Designing a nanobody against a bacterial MIP18 family-like protein

The target is a bacterial MIP18 family-like domain-containing protein.

Target sequence: MITEELVRAALTNVVDPEIGLDIVNLGLVYRIDVLENGHLVDIDMTLTTPACPAGPQIIEQARQAVLSLADVYKGLEEVKINLVWTPFWNPSLMSEDAREELGFY

Starting nanobody, numbered sequentially rather than by an antibody scheme: EVQLVESGGGLVQPGGSLRLSCAASGSLENVVIVAWYRQAPGKGRELVAGILLGIYTYYADSVKGRFTISRDNAKNTLYLQMNSLRPEDTAVYYCAFLLKDRYTGRKERYWGQGTLVTVSS

Structure prediction before any mutation:
Amino acid sequence: MITEELVRAALTNVVDPEIGLDIVNLGLVYRIDVLENGHLVDIDMTLTTPACPAGPQIIEQARQAVLSLADVYKGLEEVKINLVWTPFWNPSLMSEDAREELGFY
Amino acid sequence: EVQLVESGGGLVQPGGSLRLSCAASGSLENVVIVAWYRQAPGKGRELVAGILLGIYTYYADSVKGRFTISRDNAKNTLYLQMNSLRPEDTAVYYCAFLLKDRYTGRKERYWGQGTLVTVSS
Repeated sequence: MITEELVRAALTNVVDPEIGLDIVNLGLVYRIDVLENGHLVDIDMTLTTPACPAGPQIIEQARQAVLSLADVYKGLEEVKINLVWTPFWNPSLMSEDAREELGFY
Repeated sequence: EVQLVESGGGLVQPGGSLRLSCAASGSLENVVIVAWYRQAPGKGRELVAGILLGIYTYYADSVKGRFTISRDNAKNTLYLQMNSLRPEDTAVYYCAFLLKDRYTGRKERYWGQGTLVTVSS
């Protein structure tokens, strides 16, 4: 059965093109729920700013990265990405590794 | 290629103020971070203040409320306003720009030459 950990791992393949770090290490993924016995994955995520020009690309890449898990986990049928702004993203949400890579700690 | 030239350092008494400037020239596309670092004698270089993506500011705890980072994009100049200076602020101050190469995705950090700030009676 698909798990939150597997979903989070898939999302590390999605890179914010402005910063050059993946959306998990940037702290853009707020919630991952595996629902309906693994048939539905429901995700809340945000962007570094509401004006992010790469926003639509990042959202679609996230959906496709998680959907690719269906190649192994055949029960996965639907991935829902919710774009949320509460809380607004800020750099304190980045992982320690991300802050160290950017030299911004 | 980016060139950074700092100015505004000098000798100042405790409680005084200085404003550092960093004039940036060259190919300034895709700037991810602009920042001030400092290096005190015998110590490692530390981040003092920074701006991420032109929006998010950071200050080291030791300078919060006393230092203000700002940027004038029209002049390509980064500033550090330093108020209520203390002897422990004595250091060489460096500006740094982190750019992301649009073609390769590689991040490269450029440094200025440094400007000395001495806080002493």

Every structure and outcome here is a computed prediction, and no binding was measured.

The first mutant is L52H, replacing a CDR2 leucine that rests on target P91 and F104. It comes out behind the starting design in the prediction, with no reliable bound pose. Histidine is probably too polar for this hydrophobic patch.

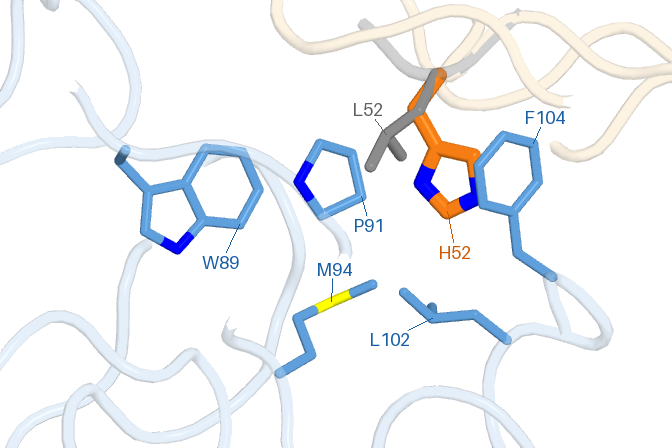
L52H overlaid on the earlier pose near target P91 and F104, with the old side chain gray, the new one orange and target residues blue. Throughout, dashed lines are the polar contacts of just the one model drawn; a bond that most other predictions lack is treated as absent in the text.

Next, L53Y is paired with K107E. In CDR2, L53 touches target I19 and T48. In CDR3, K107 hydrogen-bonds to the target's G20 backbone, forms a salt bridge with E101 and leans on L102. Predicted affinity falls, and the nanobody cannot be placed with confidence. Glutamate may repel target E101, though either replacement could be responsible.

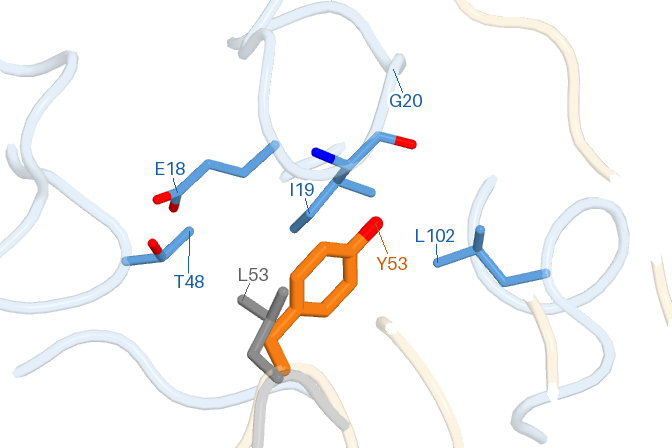
L53Y overlaid on the earlier pose beside target I19 and T48.

L52N with Y56D changes two CDR2 neighbours of target P91. Y56 also lies against target W89 and hydrogen-bonds to the T48 backbone. This mutant comes out behind, its pose uncertain. Two small polar side chains would presumably cover those target rings poorly.

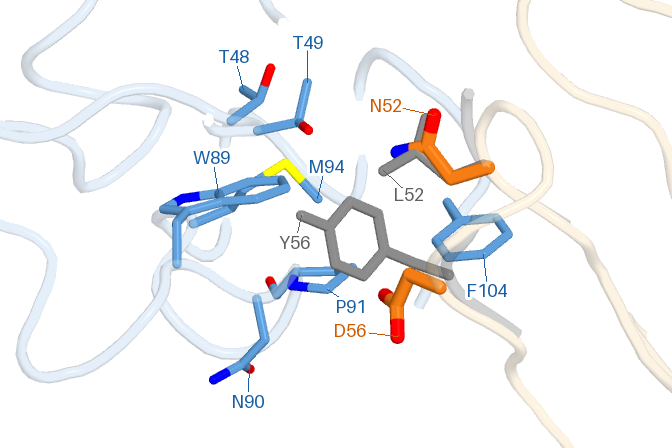
L52N and Y56D overlaid on the earlier pose near target T48, W89 and P91.

L53Y alone replaces the leucine at target I19 and T48 while keeping binder K107. Predicted affinity again falls, with no dependable pose. The tyrosine is therefore harmful by itself, perhaps because its ring is too bulky.

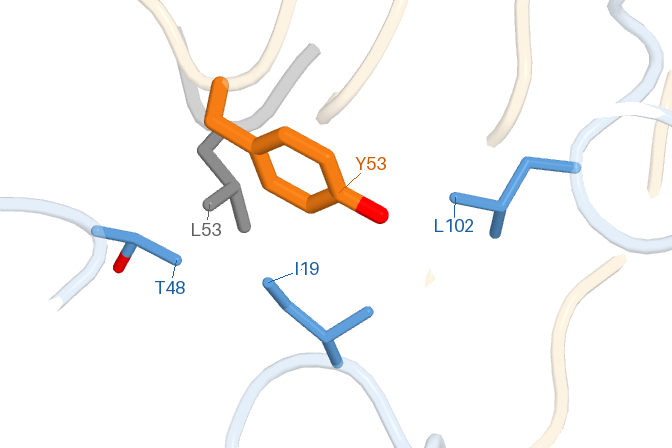
L53Y beside target I19, T48 and L102.

Y56R removes the tyrosine that spans target T48, W89 and P91. The prediction puts it behind and leaves its placement unresolved. Arginine can donate hydrogen bonds, but a flexible, charged chain is likely a poor substitute for the aromatic ring.

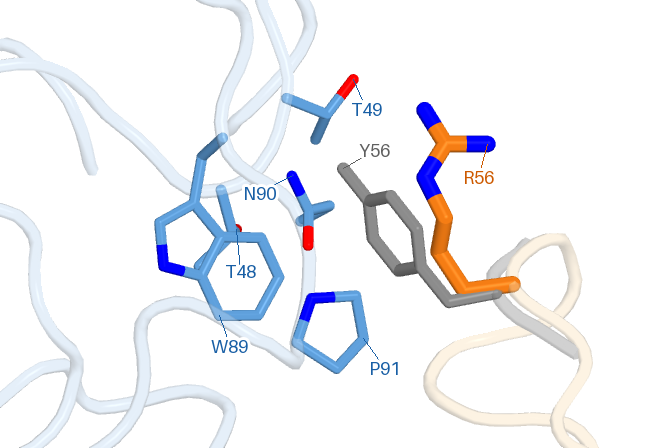
Y56R overlaid on the earlier pose near target T48, W89 and P91.

Another mutant combines I33T and L52W. Both old residues touch target F104, and I33, in CDR1, also reaches target L102. Predicted affinity falls and no trustworthy pose emerges. Tryptophan may crowd the patch, or threonine may weaken its hydrophobic cover.

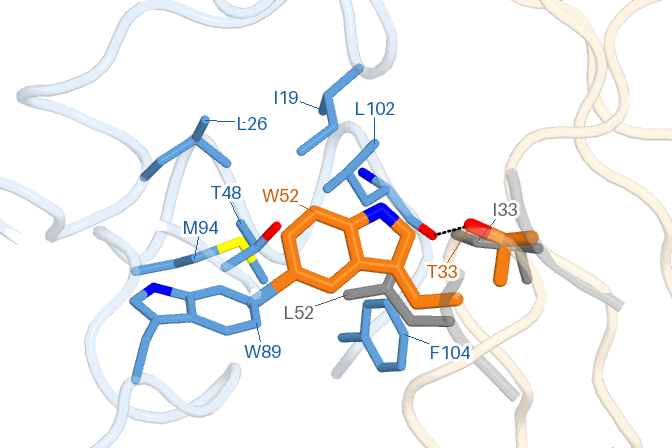
I33T and L52W among target W89, M94, L102 and F104.

L52T puts a shorter, branched residue where leucine meets target P91 and F104. It comes out behind, again without a convincing pose. Together with the histidine result, this suggests that leucine's shape and nonpolar character suit the site.

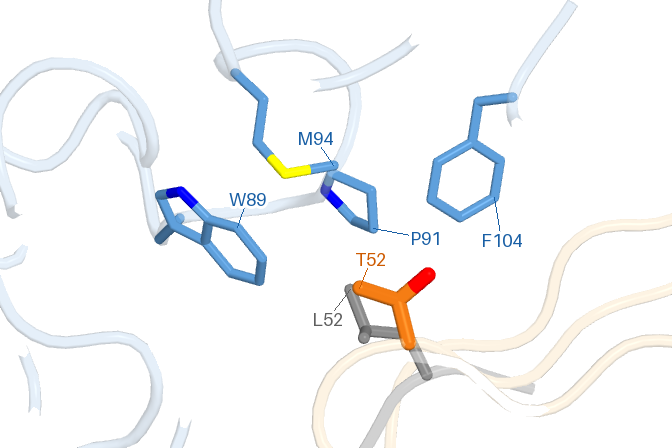
L52T near target W89, P91, M94 and F104.

L52R with K107M changes that same leucine and the lysine paired with target E101. Predicted affinity falls, and the binding geometry is uncertain. A charge in a hydrophobic patch and a lost salt bridge are both plausible costs.

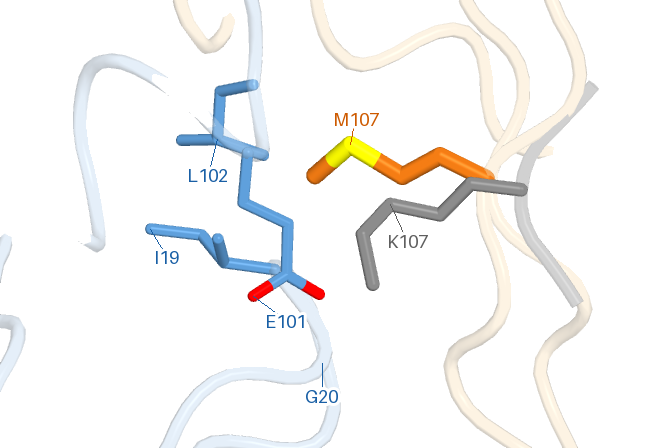
K107M overlaid on the earlier pose near target G20, E101 and L102.

I33Y and L53S replace the isoleucine on target L102 and F104 and the leucine on target I19 and T48. The mutant comes out about level, so the starting sequence remains the working design. Y33 keeps both partners, while S53 only brushes target E18 and I19. Binder V32 and L52 now meet target I19, but L52 leaves its old patch and Y56 loses its hydrogen bond. The gains and losses may cancel.

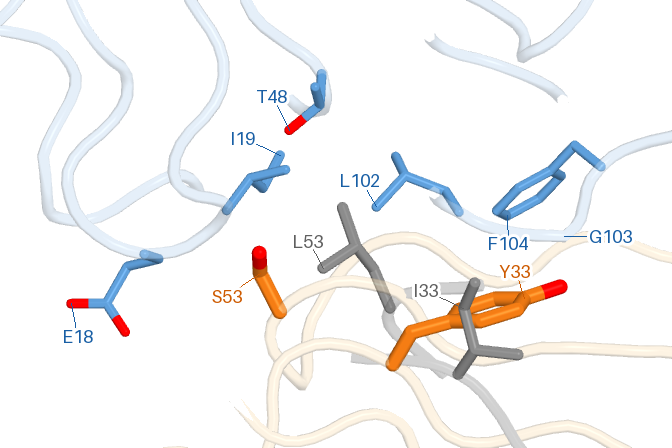
I33Y and L53S with target I19, T48, L102 and F104.

V32I enlarges a CDR1 valine that only grazes target E18. Predicted affinity rises, and this becomes the working design. I32 sits against target I19, so the extra carbon probably lets it reach a hydrophobic surface that valine misses.

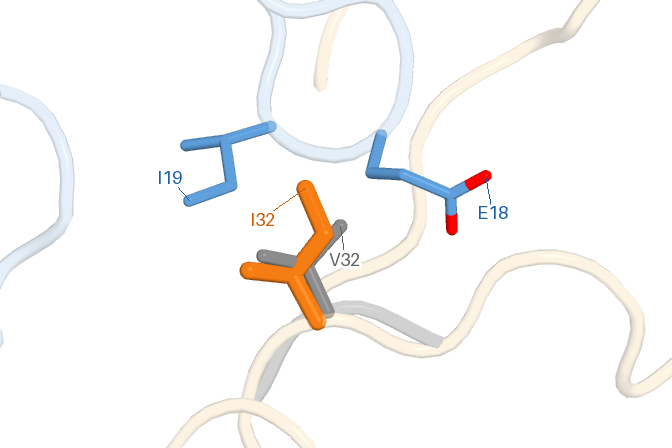
V32I beside target E18 and I19.

Y58G removes a CDR2 tyrosine that lies on target F104 and Y105 and hydrogen-bonds to the latter's backbone. It comes out ahead in the prediction and joins V32I in the working design. Glycine itself makes little contact, but the backbones of framework L47 and A60 gain hydrogen bonds to target Y105, while binder Y37 loses its bond to target G103. Removing the ring seems to let the target's C-terminal residue settle against the framework.

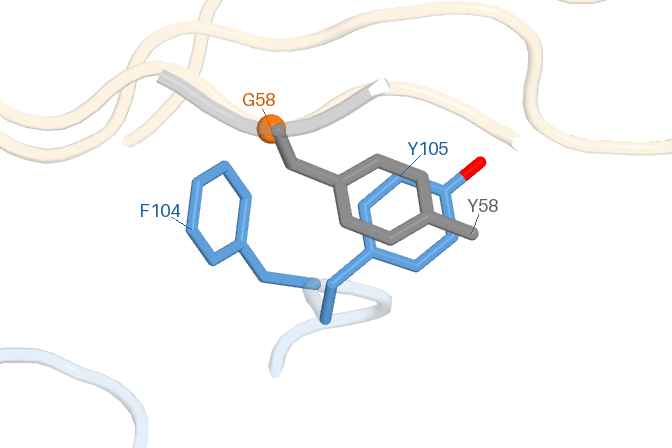
Y58G beside target F104 and Y105.

L53F swaps the leucine on target I19 and T48 for a nonpolar ring. Predicted affinity falls sharply. F53 keeps both partners and adds target W89, while binder A60 loses its bond to target Y105 and binder Y37 regains its bond to target G103. These contacts do not readily explain so large a drop, but as with tyrosine, a ring here may disturb how the nanobody sits.

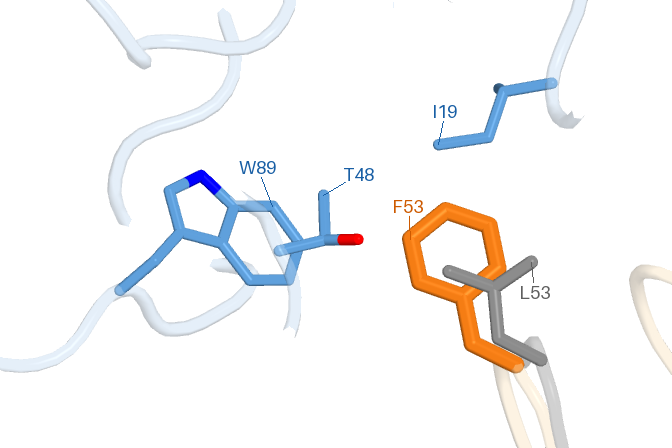
L53F with target I19, T48 and W89.

I33V and G105N shorten the isoleucine on target L102 and F104 and replace a CDR3 glycine with no steady target contact. The pair comes out far ahead, and both enter the working design. V33 touches the target only lightly, and binder N105 rests on target G20. Binder K100 gains packing against target P17 and I19, and binder R109 adds a hydrogen bond to the target's E101 backbone. CDR3 appears to fit more closely, though neither replacement can be credited alone.

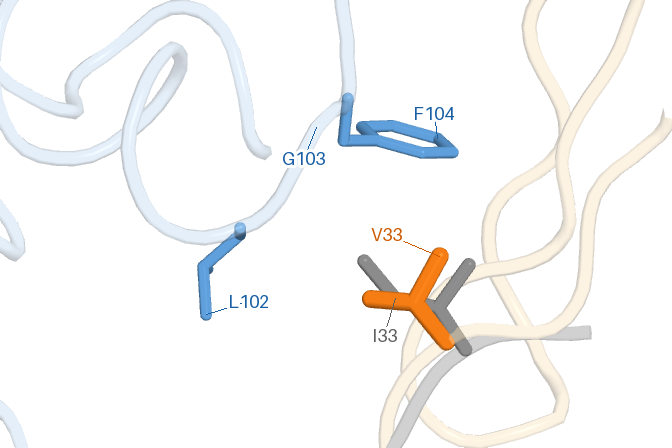
I33V near target L102, G103 and F104.

Y56S with K107S truncates the tyrosine on target T48, W89, P91 and F104 and the lysine on target G20, E101 and L102. The mutant lands far behind in the prediction, with no reliable pose. Serine is probably too short to keep either network, but the two effects cannot be separated.

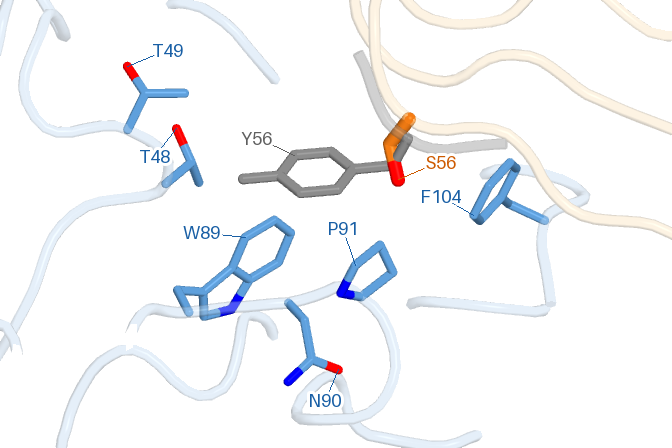
Y56S overlaid on the earlier pose near target T48, W89, P91 and F104.

In CDR3, N105P and R109H replace the asparagine on target G20 and the arginine bonded to the target backbone at E101 and L102. Predicted affinity falls. Proline keeps the G20 contact, whereas histidine hardly reaches arginine's partners, so the lost hydrogen bonds are the likelier cause.

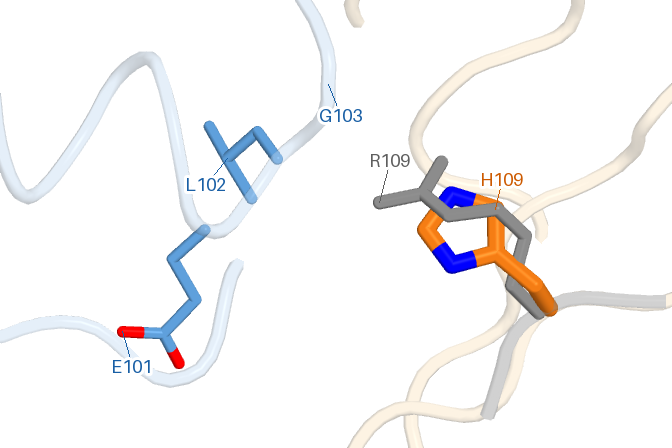
R109H near target E101, L102 and G103.

G50V and G58Y add side chains at two CDR2 glycines that skim target F104, the second restoring the original tyrosine. This mutant comes out far behind the working design. Both new residues press on F104 and binder Y37 regains its bond, but binder L47 and A60 lose their hold on target Y105. That fits the idea that Y105 needs room, although V50 may share the blame.

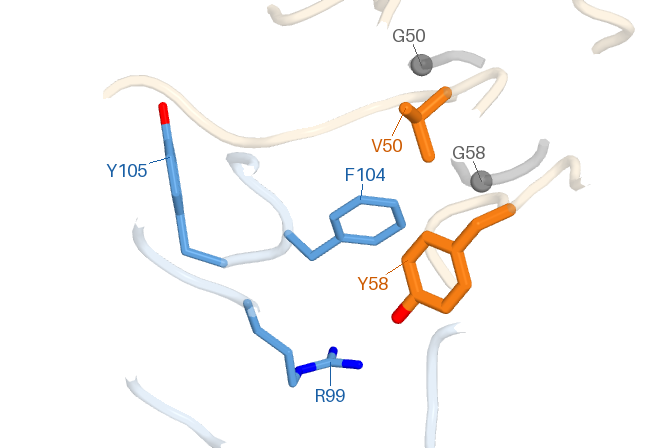
G50V and G58Y with target R99, F104 and Y105.

T57I changes a CDR2 threonine in glancing contact with target F104. Predicted affinity is essentially unchanged, and the replacement is not kept. Isoleucine touches just as lightly, so its added hydrophobicity probably goes unused.

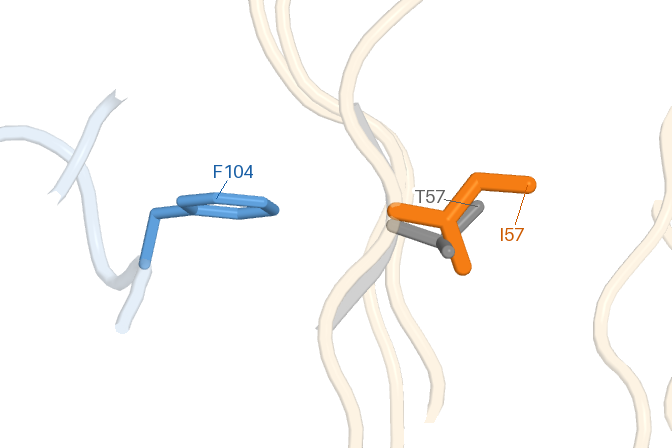
T57I beside target F104.

V31I enlarges a CDR1 valine that has no persistent contact with the target. It comes out about level and is not carried forward. The isoleucine finds no partner either, presumably because it lies outside the interface.

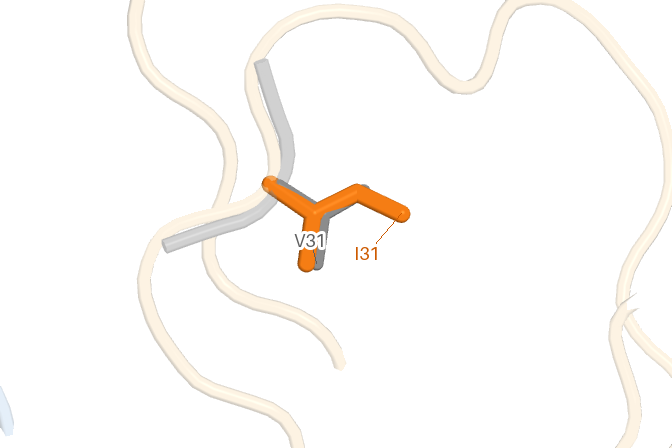
V31I, with no target residue close enough to draw.

The best design overall carries V32I, I33V, Y58G and G105N. It comes out far ahead of the start in the prediction, with a confidently modelled interface.

Final sequence: EVQLVESGGGLVQPGGSLRLSCAASGSLENVIVVAWYRQAPGKGRELVAGILLGIYTGYADSVKGRFTISRDNAKNTLYLQMNSLRPEDTAVYYCAFLLKDRYTNRKERYWGQGTLVTVSS

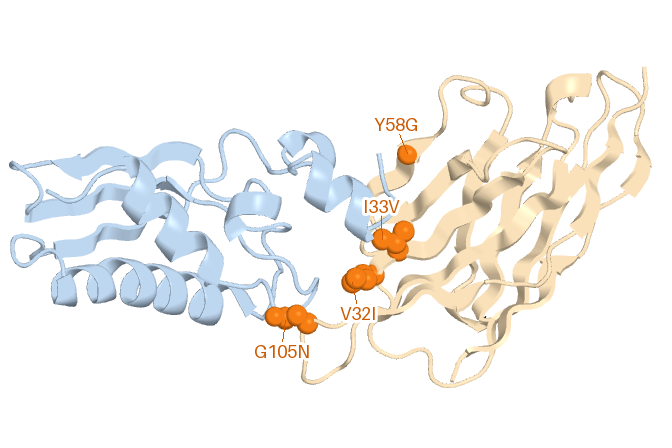
The final complex, with the target pale blue, the binder pale orange and side chains that differ from the start as orange spheres.

The predictions favor a binder that covers this target's hydrophobic surfaces with well-sized side chains: leucine at 52 for target P91 and F104, isoleucine at 32 and leucine at 53 for target I19, and tyrosine at 56 to lie on target W89 and P91 while bonding to the T48 backbone. They also favor glycine at 58, which apparently lets target Y105 reach framework L47 and A60, and valine at 33 together with asparagine at 105.

In CDR3, the long basic side chains of K100, K107 and R109 hydrogen-bond to the target backbone at P17, G20, E101 and L102, and K107 adds a salt bridge, though none of the three is tested alone. The things to avoid are polar residues at 52, aromatic rings at 53, loss of the ring at 56 and bulk around 58.